Researcher: The surface this binder covers is a largely helical stretch of the ECF RNA polymerase sigma factor SigL from Crateriforma conspicua, with hydrophobic side chains lying among charged ones. The binder has 64 residues and two helices.

The target sequence is: MPPTELSDRVRLQARRIIESRSAALSGLYDLTAVRLFRYASSITRHAQDAEDAVQSALVQVADRPWMIVDSDQPWPYLLRMVRNESLMIVRKRRRWALLTSISDRLIGRGDDSLDRHETEDQVWRALSELPPEQSEPVVLKIWEDLTFAQIGEMLEIPAATAASRYRYAITKLQQKLQHVAPEHLSC

The starting binder is: MDELLEKFFEEQDEMARRLFSELIRIAKESKDEEEARKRLKELFEKFEKEEKEHIKEFRRRAAQ

The two are predicted to dock like this:
Amino acid sequence: MPPTELSDRVRLQARRIIESRSAALSGLYDLTAVRLFRYASSITRHAQDAEDAVQSALVQVADRPWMIVDSDQPWPYLLRMVRNESLMIVRKRRRWALLTSISDRLIGRGDDSLDRHETEDQVWRALSELPPEQSEPVVLKIWEDLTFAQIGEMLEIPAATAASRYRYAITKLQQKLQHVAPEHLSC
Amino acid sequence: MDELLEKFFEEQDEMARRLFSELIRIAKESKDEEEARKRLKELFEKFEKEEKEHIKEFRRRAAQ
């Protein structure tokens, strides 16, 4: 089926949702779900996550069918919604896996995590290993609670530069604290 | 549209950095592992709730 024909049919199904509420959602699902799932699966590489992404996108259309009805290209629009949902799930899974690994290492489940002084030393040691341009924004943000504008003023750099250095430094700190924890495995 | 998603991810990264900072504080301040685990559970529940609200707001903005 050509993309323009599919867009016209998707728009029609979204119009039916406006007219008859959620009763028409099954029509949109039957029209689109196989194609949406295939696309979402290419992003999530995980069948249940792909199903969740498709469901989330279709629920949004059911809540606000005018997004599709008023779109110039309904089918590409719906594909983009599914892409956004899929990317959000992938990043959420990666983030929670990382946070769980770091918390286990810092608080108590590694061989060296039974000693609270050792855990604190590891964090401070990792901070001291950063170049000053990177450790200063971290210390100023975390311990002094300055805004990036204030940090920028103190360090004589633009606020955006302070923010990017902070982000980069936090990423490096996370990497130094998780040398045995999988970054990607649980995502 | 990609610009809206990029801003959303930047905001999520900032939320995660704040969460990471709080995790470090829990590791530093807790007397023992049991206290740390209790505070960590509360922190993760709070963050998960904030994450859900942030996603809802993104969906609202994306629908405009």

Modeller: All structures and changes in binding here are computed, and none is measured. Each step is compared with the parent sequence, the best design up to that point.

Researcher: Would the K31->M/F58->I variant bind better or worse than the starting design?

Modeller: Far worse, by prediction. In the parent, the backbone of binder loop residue K31 hydrogen-bonds to target R116, and F58 in helix 2 rests against target M88. The variant cannot be placed reliably. Losing the aromatic ring may matter, but the two substitutions cannot be judged separately.

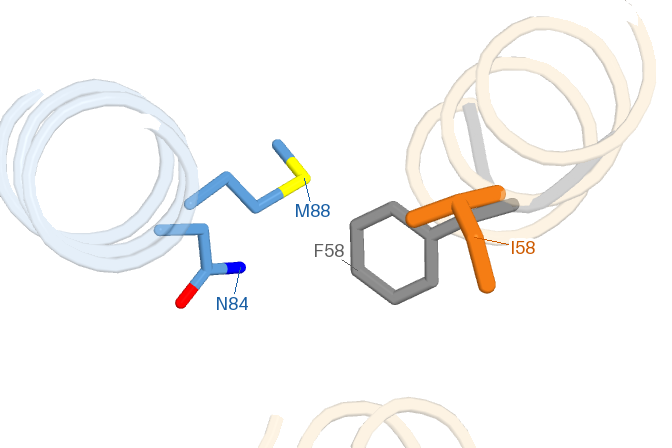
F58->I beside target N84 and M88, overlaid on the parent's pose, with the old side chain gray, the new one orange and target residues blue. The close-ups each come from a single predicted structure, whose polar contacts are dashed; the text follows the consensus of the predictions, so the two can differ.

Researcher: Is E33->Q/F47->Y likely to hurt the interaction?

Modeller: No, it is predicted to help, and this becomes the parent sequence. Both positions are in helix 2. Where E33 touches target G108, Q33 hydrogen-bonds to the backbone of target I107. Y47 keeps the ring contact with target W96 and adds a hydrogen bond to target R95, while binder A62 loses its bond to target Y77. The new amide, the new hydroxyl or both could account for the gain.

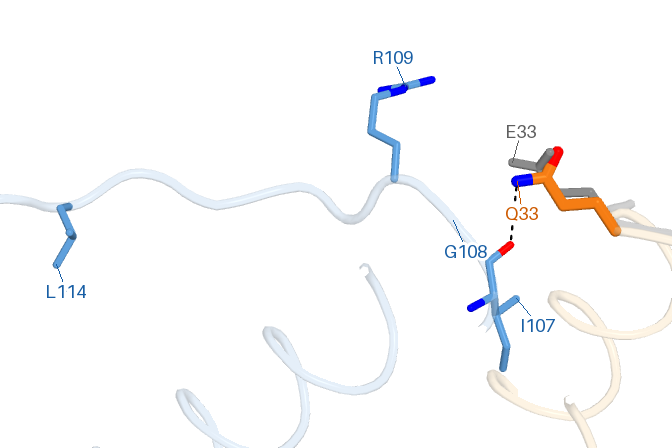
E33->Q with target I107, G108, R109 and L114.

Researcher: Suppose R59->S were present. Would this be a poorer binder?

Modeller: Yes, a far poorer one in the prediction. R59, in helix 2, lies against target Q60 and forms a salt bridge with target E85. Serine is short and uncharged, so it probably replaces neither contact, and no dependable binding arrangement emerges.

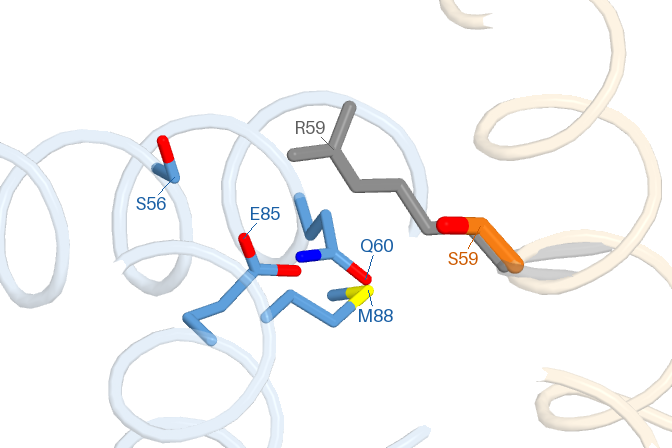
R59->S on the parent's pose, near target Q60 and E85.

Researcher: Is binding enhanced by Y47->N?

Modeller: No, predicted binding is greatly diminished. The binder's tyrosine meets target W96 and hydrogen-bonds to target R95, whereas with asparagine the complex is uncertain. Since phenylalanine also serves here in the starting design, the large ring seems to be what asparagine lacks.

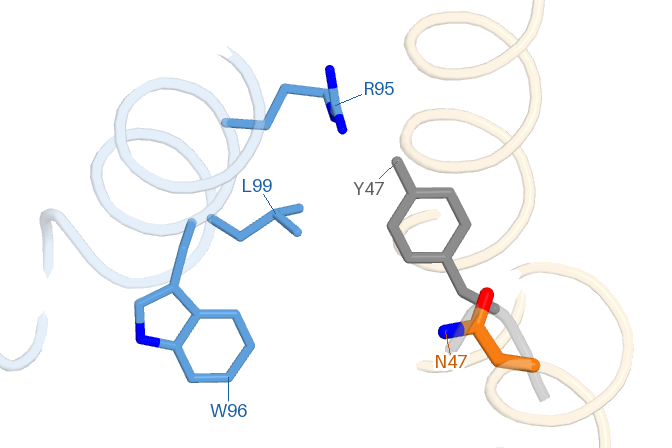
Y47->N with target R95, W96 and L99.

Researcher: Would F44->Y bind better or worse than the parent sequence?

Modeller: Neither; it is predicted to be about the same, so F44 stays. This helix 2 ring contacts target W96 and L99, and tyrosine retains only W96. Keeping an aromatic face against the tryptophan may be enough, and the hydroxyl brings no evident benefit.

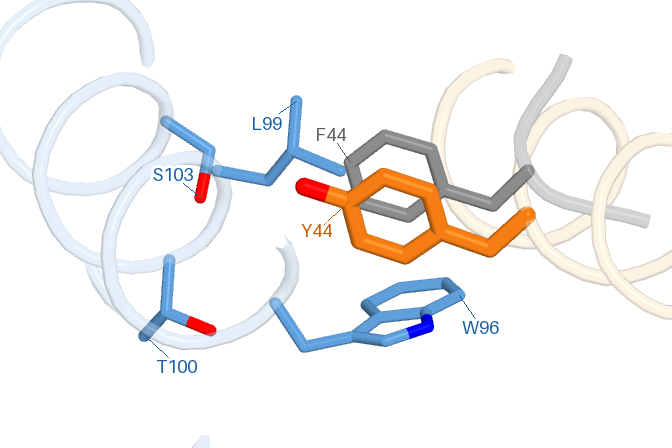
F44->Y with target W96, L99, T100 and S103.

Researcher: Is A36->Q likely to hurt?

Modeller: Yes, it is expected to hurt badly. A36 in helix 2 sits against target I107, and the variant finds no convincing placement. A long, polar glutamine probably fits poorly where a methyl group meets a hydrophobic side chain.

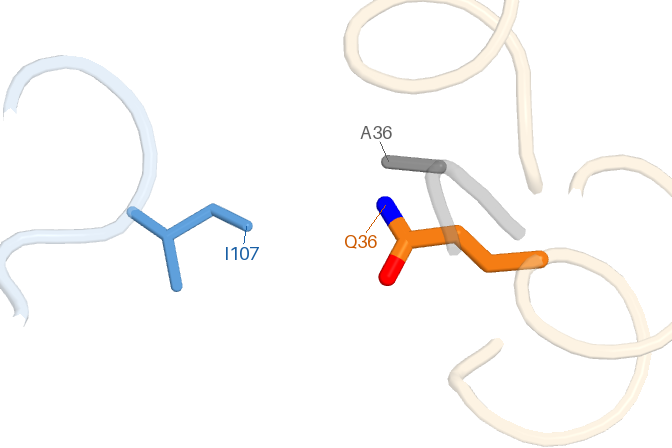
A36->Q beside target I107.

Researcher: Suppose the binder carried R59->W. Would it be poorer?

Modeller: Yes, far poorer as modelled. Arginine's contacts with target Q60 and E85 give way to an uncertain complex. Tryptophan offers bulk without positive charge and fares like serine, which suggests that filling space cannot replace the salt bridge.

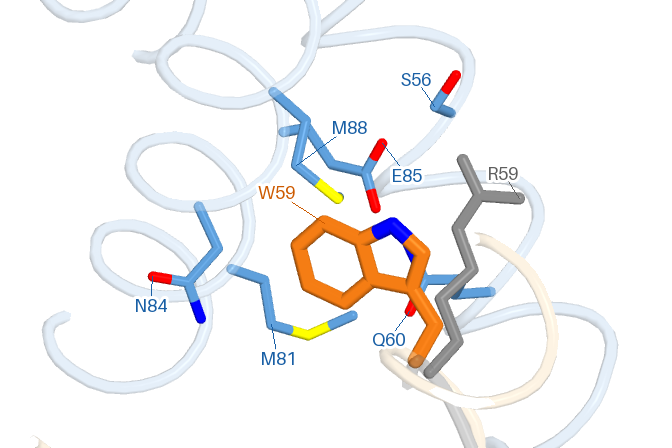
R59->W on the parent's pose, near target Q60, E85 and M88.

Researcher: Does D13->F enhance binding?

Modeller: No, computed binding falls sharply. D13 in helix 1 forms a salt bridge with target R91. The variant has no trustworthy pose, plausibly because a bulky nonpolar ring takes away the arginine's polar partner.

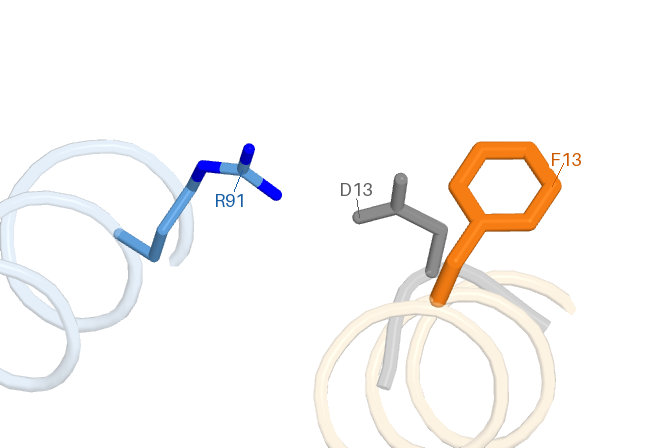
D13->F beside target R91.

Researcher: Would E51->Y bind better or worse?

Modeller: Much worse, according to the prediction. E51 in helix 2 forms salt bridges with target K92 and R95 and hydrogen-bonds to target W96. With tyrosine, the binder's position is unresolved. A neutral ring is unlikely to replace a carboxylate between positive charges.

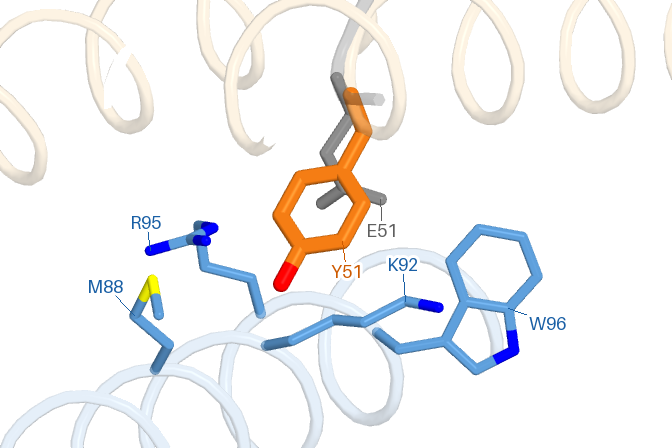
E51->Y with target M88, K92, R95 and W96.

Researcher: Is F9->L likely to weaken the interaction?

Modeller: Yes, the predicted loss is large. F9 in helix 1 nestles against target L87, M88 and R91, and the leucine variant has no reliable fit. Leucine is still hydrophobic, so this patch seems to need the size or flat shape of the ring.

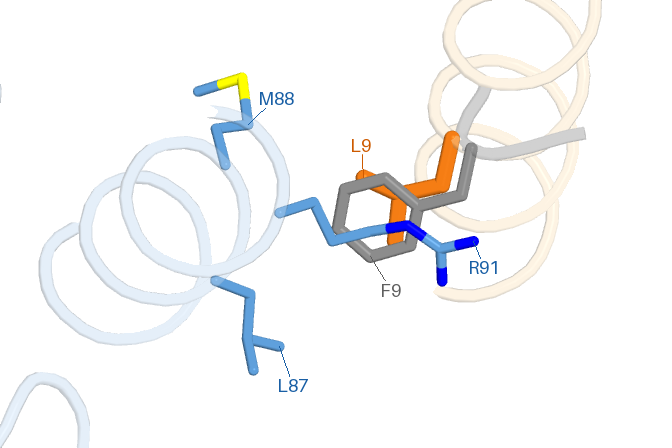
F9->L with target L87, M88 and R91.

Researcher: Suppose D13->N were present. Would the binder be poorer?

Modeller: No, it is predicted to be about as good, and the parent keeps D13. The salt bridge to target R91 becomes a hydrogen bond. Together with the phenylalanine result, this suggests that a small polar partner matters more than the charge itself.

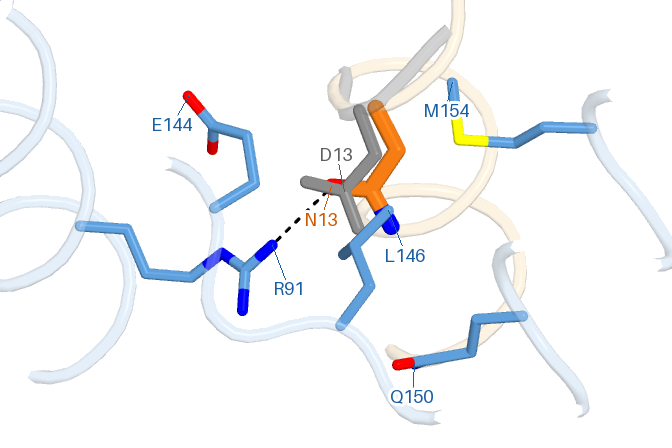
D13->N near target R91, E144 and Q150, with the old binder laid onto the new pose.

Researcher: Is binding enhanced by L23->I?

Modeller: Yes, predicted binding improves, and I23 is carried forward. In helix 1, leucine touches target I102 and S103, while isoleucine touches only S103. Binder D2 also loses a contact with the like-charged target E156. These contacts do not clearly explain the gain.

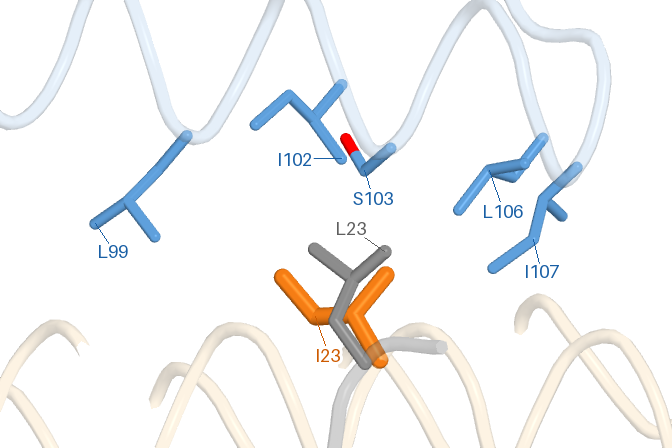
L23->I with target L99, I102, S103 and L106.

Researcher: Would R37->H/E51->I bind better or worse than this new parent?

Modeller: Far worse, as computed. In helix 2, R37 hydrogen-bonds to the backbone of target G108, and E51 engages target K92, R95 and W96. The variant yields no credible complex. Losing the carboylate is a plausible cause, given E51->Y, but this step does not isolate either substitution.

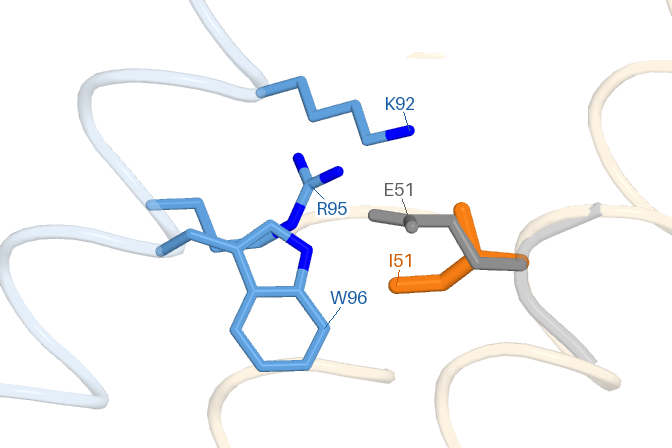
E51->I on the parent's pose, with target K92, R95 and W96.

Researcher: Is L5->K likely to hurt?

Modeller: Yes, it is predicted to hurt greatly. L5, early in helix 1, rests on target N84. Lysine gains a salt bridge with target E156 but comes close to the positive target R83. The binder shifts, and its F9 loses target L87 and M88. Repulsion and lost packing probably outweigh the new ion pair.

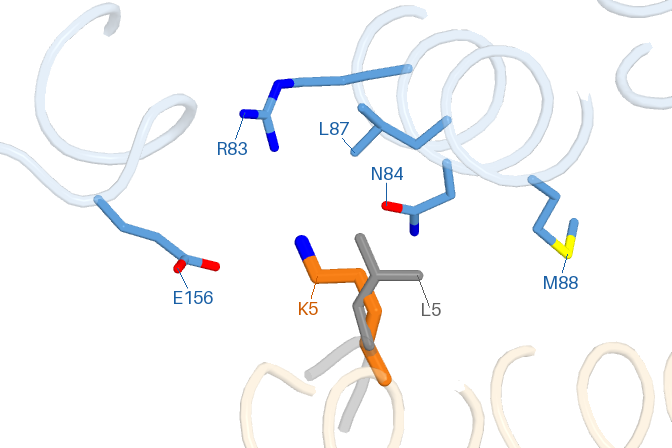
L5->K with target R83, N84, L87, M88 and E156.

Researcher: Suppose L19->A were present. Would that make a poorer binder?

Modeller: No, a better one by prediction, and it becomes the parent sequence. Both side chains touch target L99 from helix 1, but the pose shifts. Binder R17 gains target I170, and binder F20 leaves target L98 and gains L173 and Q174. The smaller residue may let the helix settle against this additional surface.

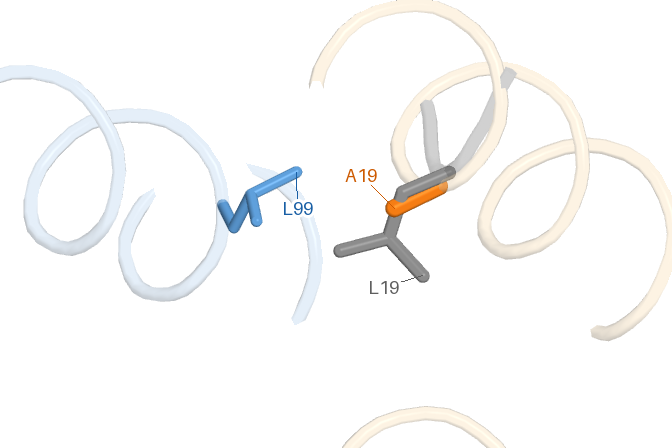
L19->A beside target L99, with the old binder laid onto the new pose.

Researcher: Does R59->Y enhance binding?

Modeller: No, modelled binding is greatly diminished. Tyrosine still touches target Q60, but a hydrogen bond replaces the salt bridge to target E85. The pose moves, and binder R17 and F20 lose their newly gained contacts. As with serine and tryptophan, the missing positive charge is a likely cause.

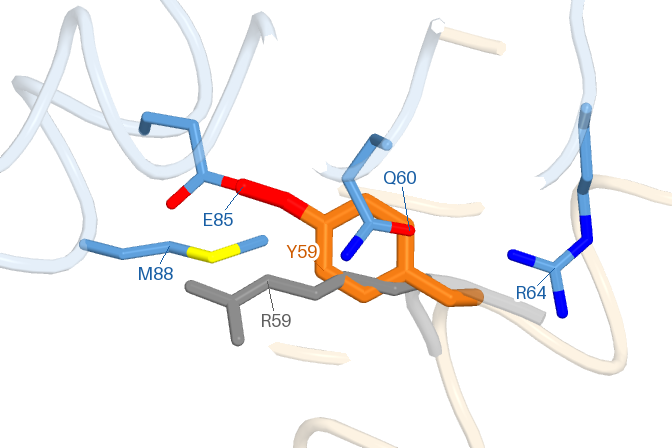
R59->Y near target Q60, R64, E85 and M88, with the old binder laid onto the new pose.

Researcher: Would F20->I/R59->Y bind better or worse than the parent sequence?

Modeller: Worse in the prediction, so neither substitution is kept. F20 in helix 1 reaches target I102, I170, L173 and Q174, whereas I20 meets target L98, L99 and I102. Y59 again hydrogen-bonds to target E85 and also touches target M88. Binder S21, I23 and K28 lose contacts with target Y166, I102 and W143, respectively. The setback is smaller than with R59->Y alone, so I20 may partly compensate, though its effect alongside R59 is unknown.

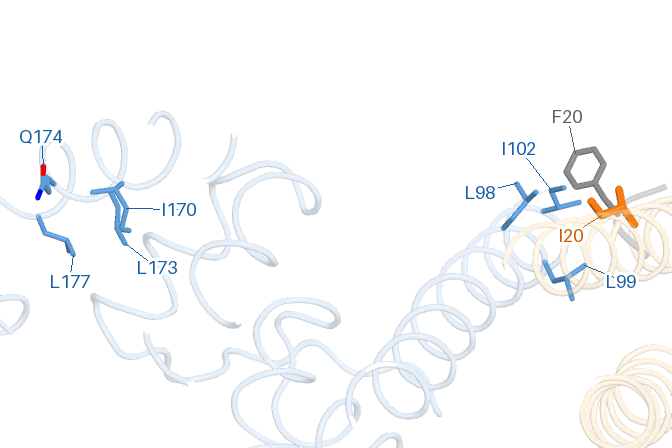
F20->I with target L98, L99, I102, I170, L173 and Q174.

Researcher: Which design is best overall?

Modeller: The one carrying L19->A/L23->I/E33->Q/F47->Y. It is predicted to bind far better than the start, and its interface is modelled with confidence.

Its sequence is: MDELLEKFFEEQDEMARRAFSEIIRIAKESKDQEEARKRLKELFEKYEKEEKEHIKEFRRRAAQ

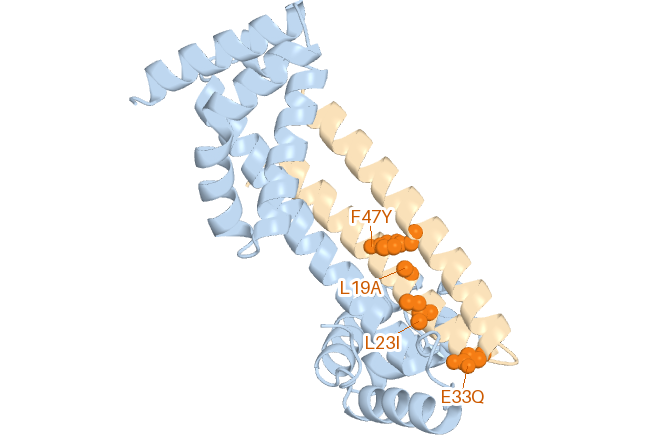
The final complex, with the target pale blue, the binder pale orange and side chains that differ from the start as orange spheres.

Researcher: What does this target want from a binder?

Modeller: The predictions favor aromatic rings on its hydrophobic patches: binder F9 against target L87 and M88, and rings at binder positions 44 and 47 against target W96. In the final model, Y47 lies on target W96 and L99 without its earlier hydrogen bond, and binder F20 spans target I102, I170 and L173.

They also favor matched charges, with binder E51 facing target K92 and R95, and binder R59 facing target E85. Opposite target R91, aspartate or asparagine serves at position 13. Alanine is preferred at binder positions 19 and 36, and isoleucine at 23. Binder Q33 bonds to the target's backbone, though its benefit is seen only together with Y47.

The predictions argue against neutral replacements at binder positions 51 and 59, losing the ring at 9 or 47, bulky residues at 13 or 36, and a lysine at 5 beside target R83.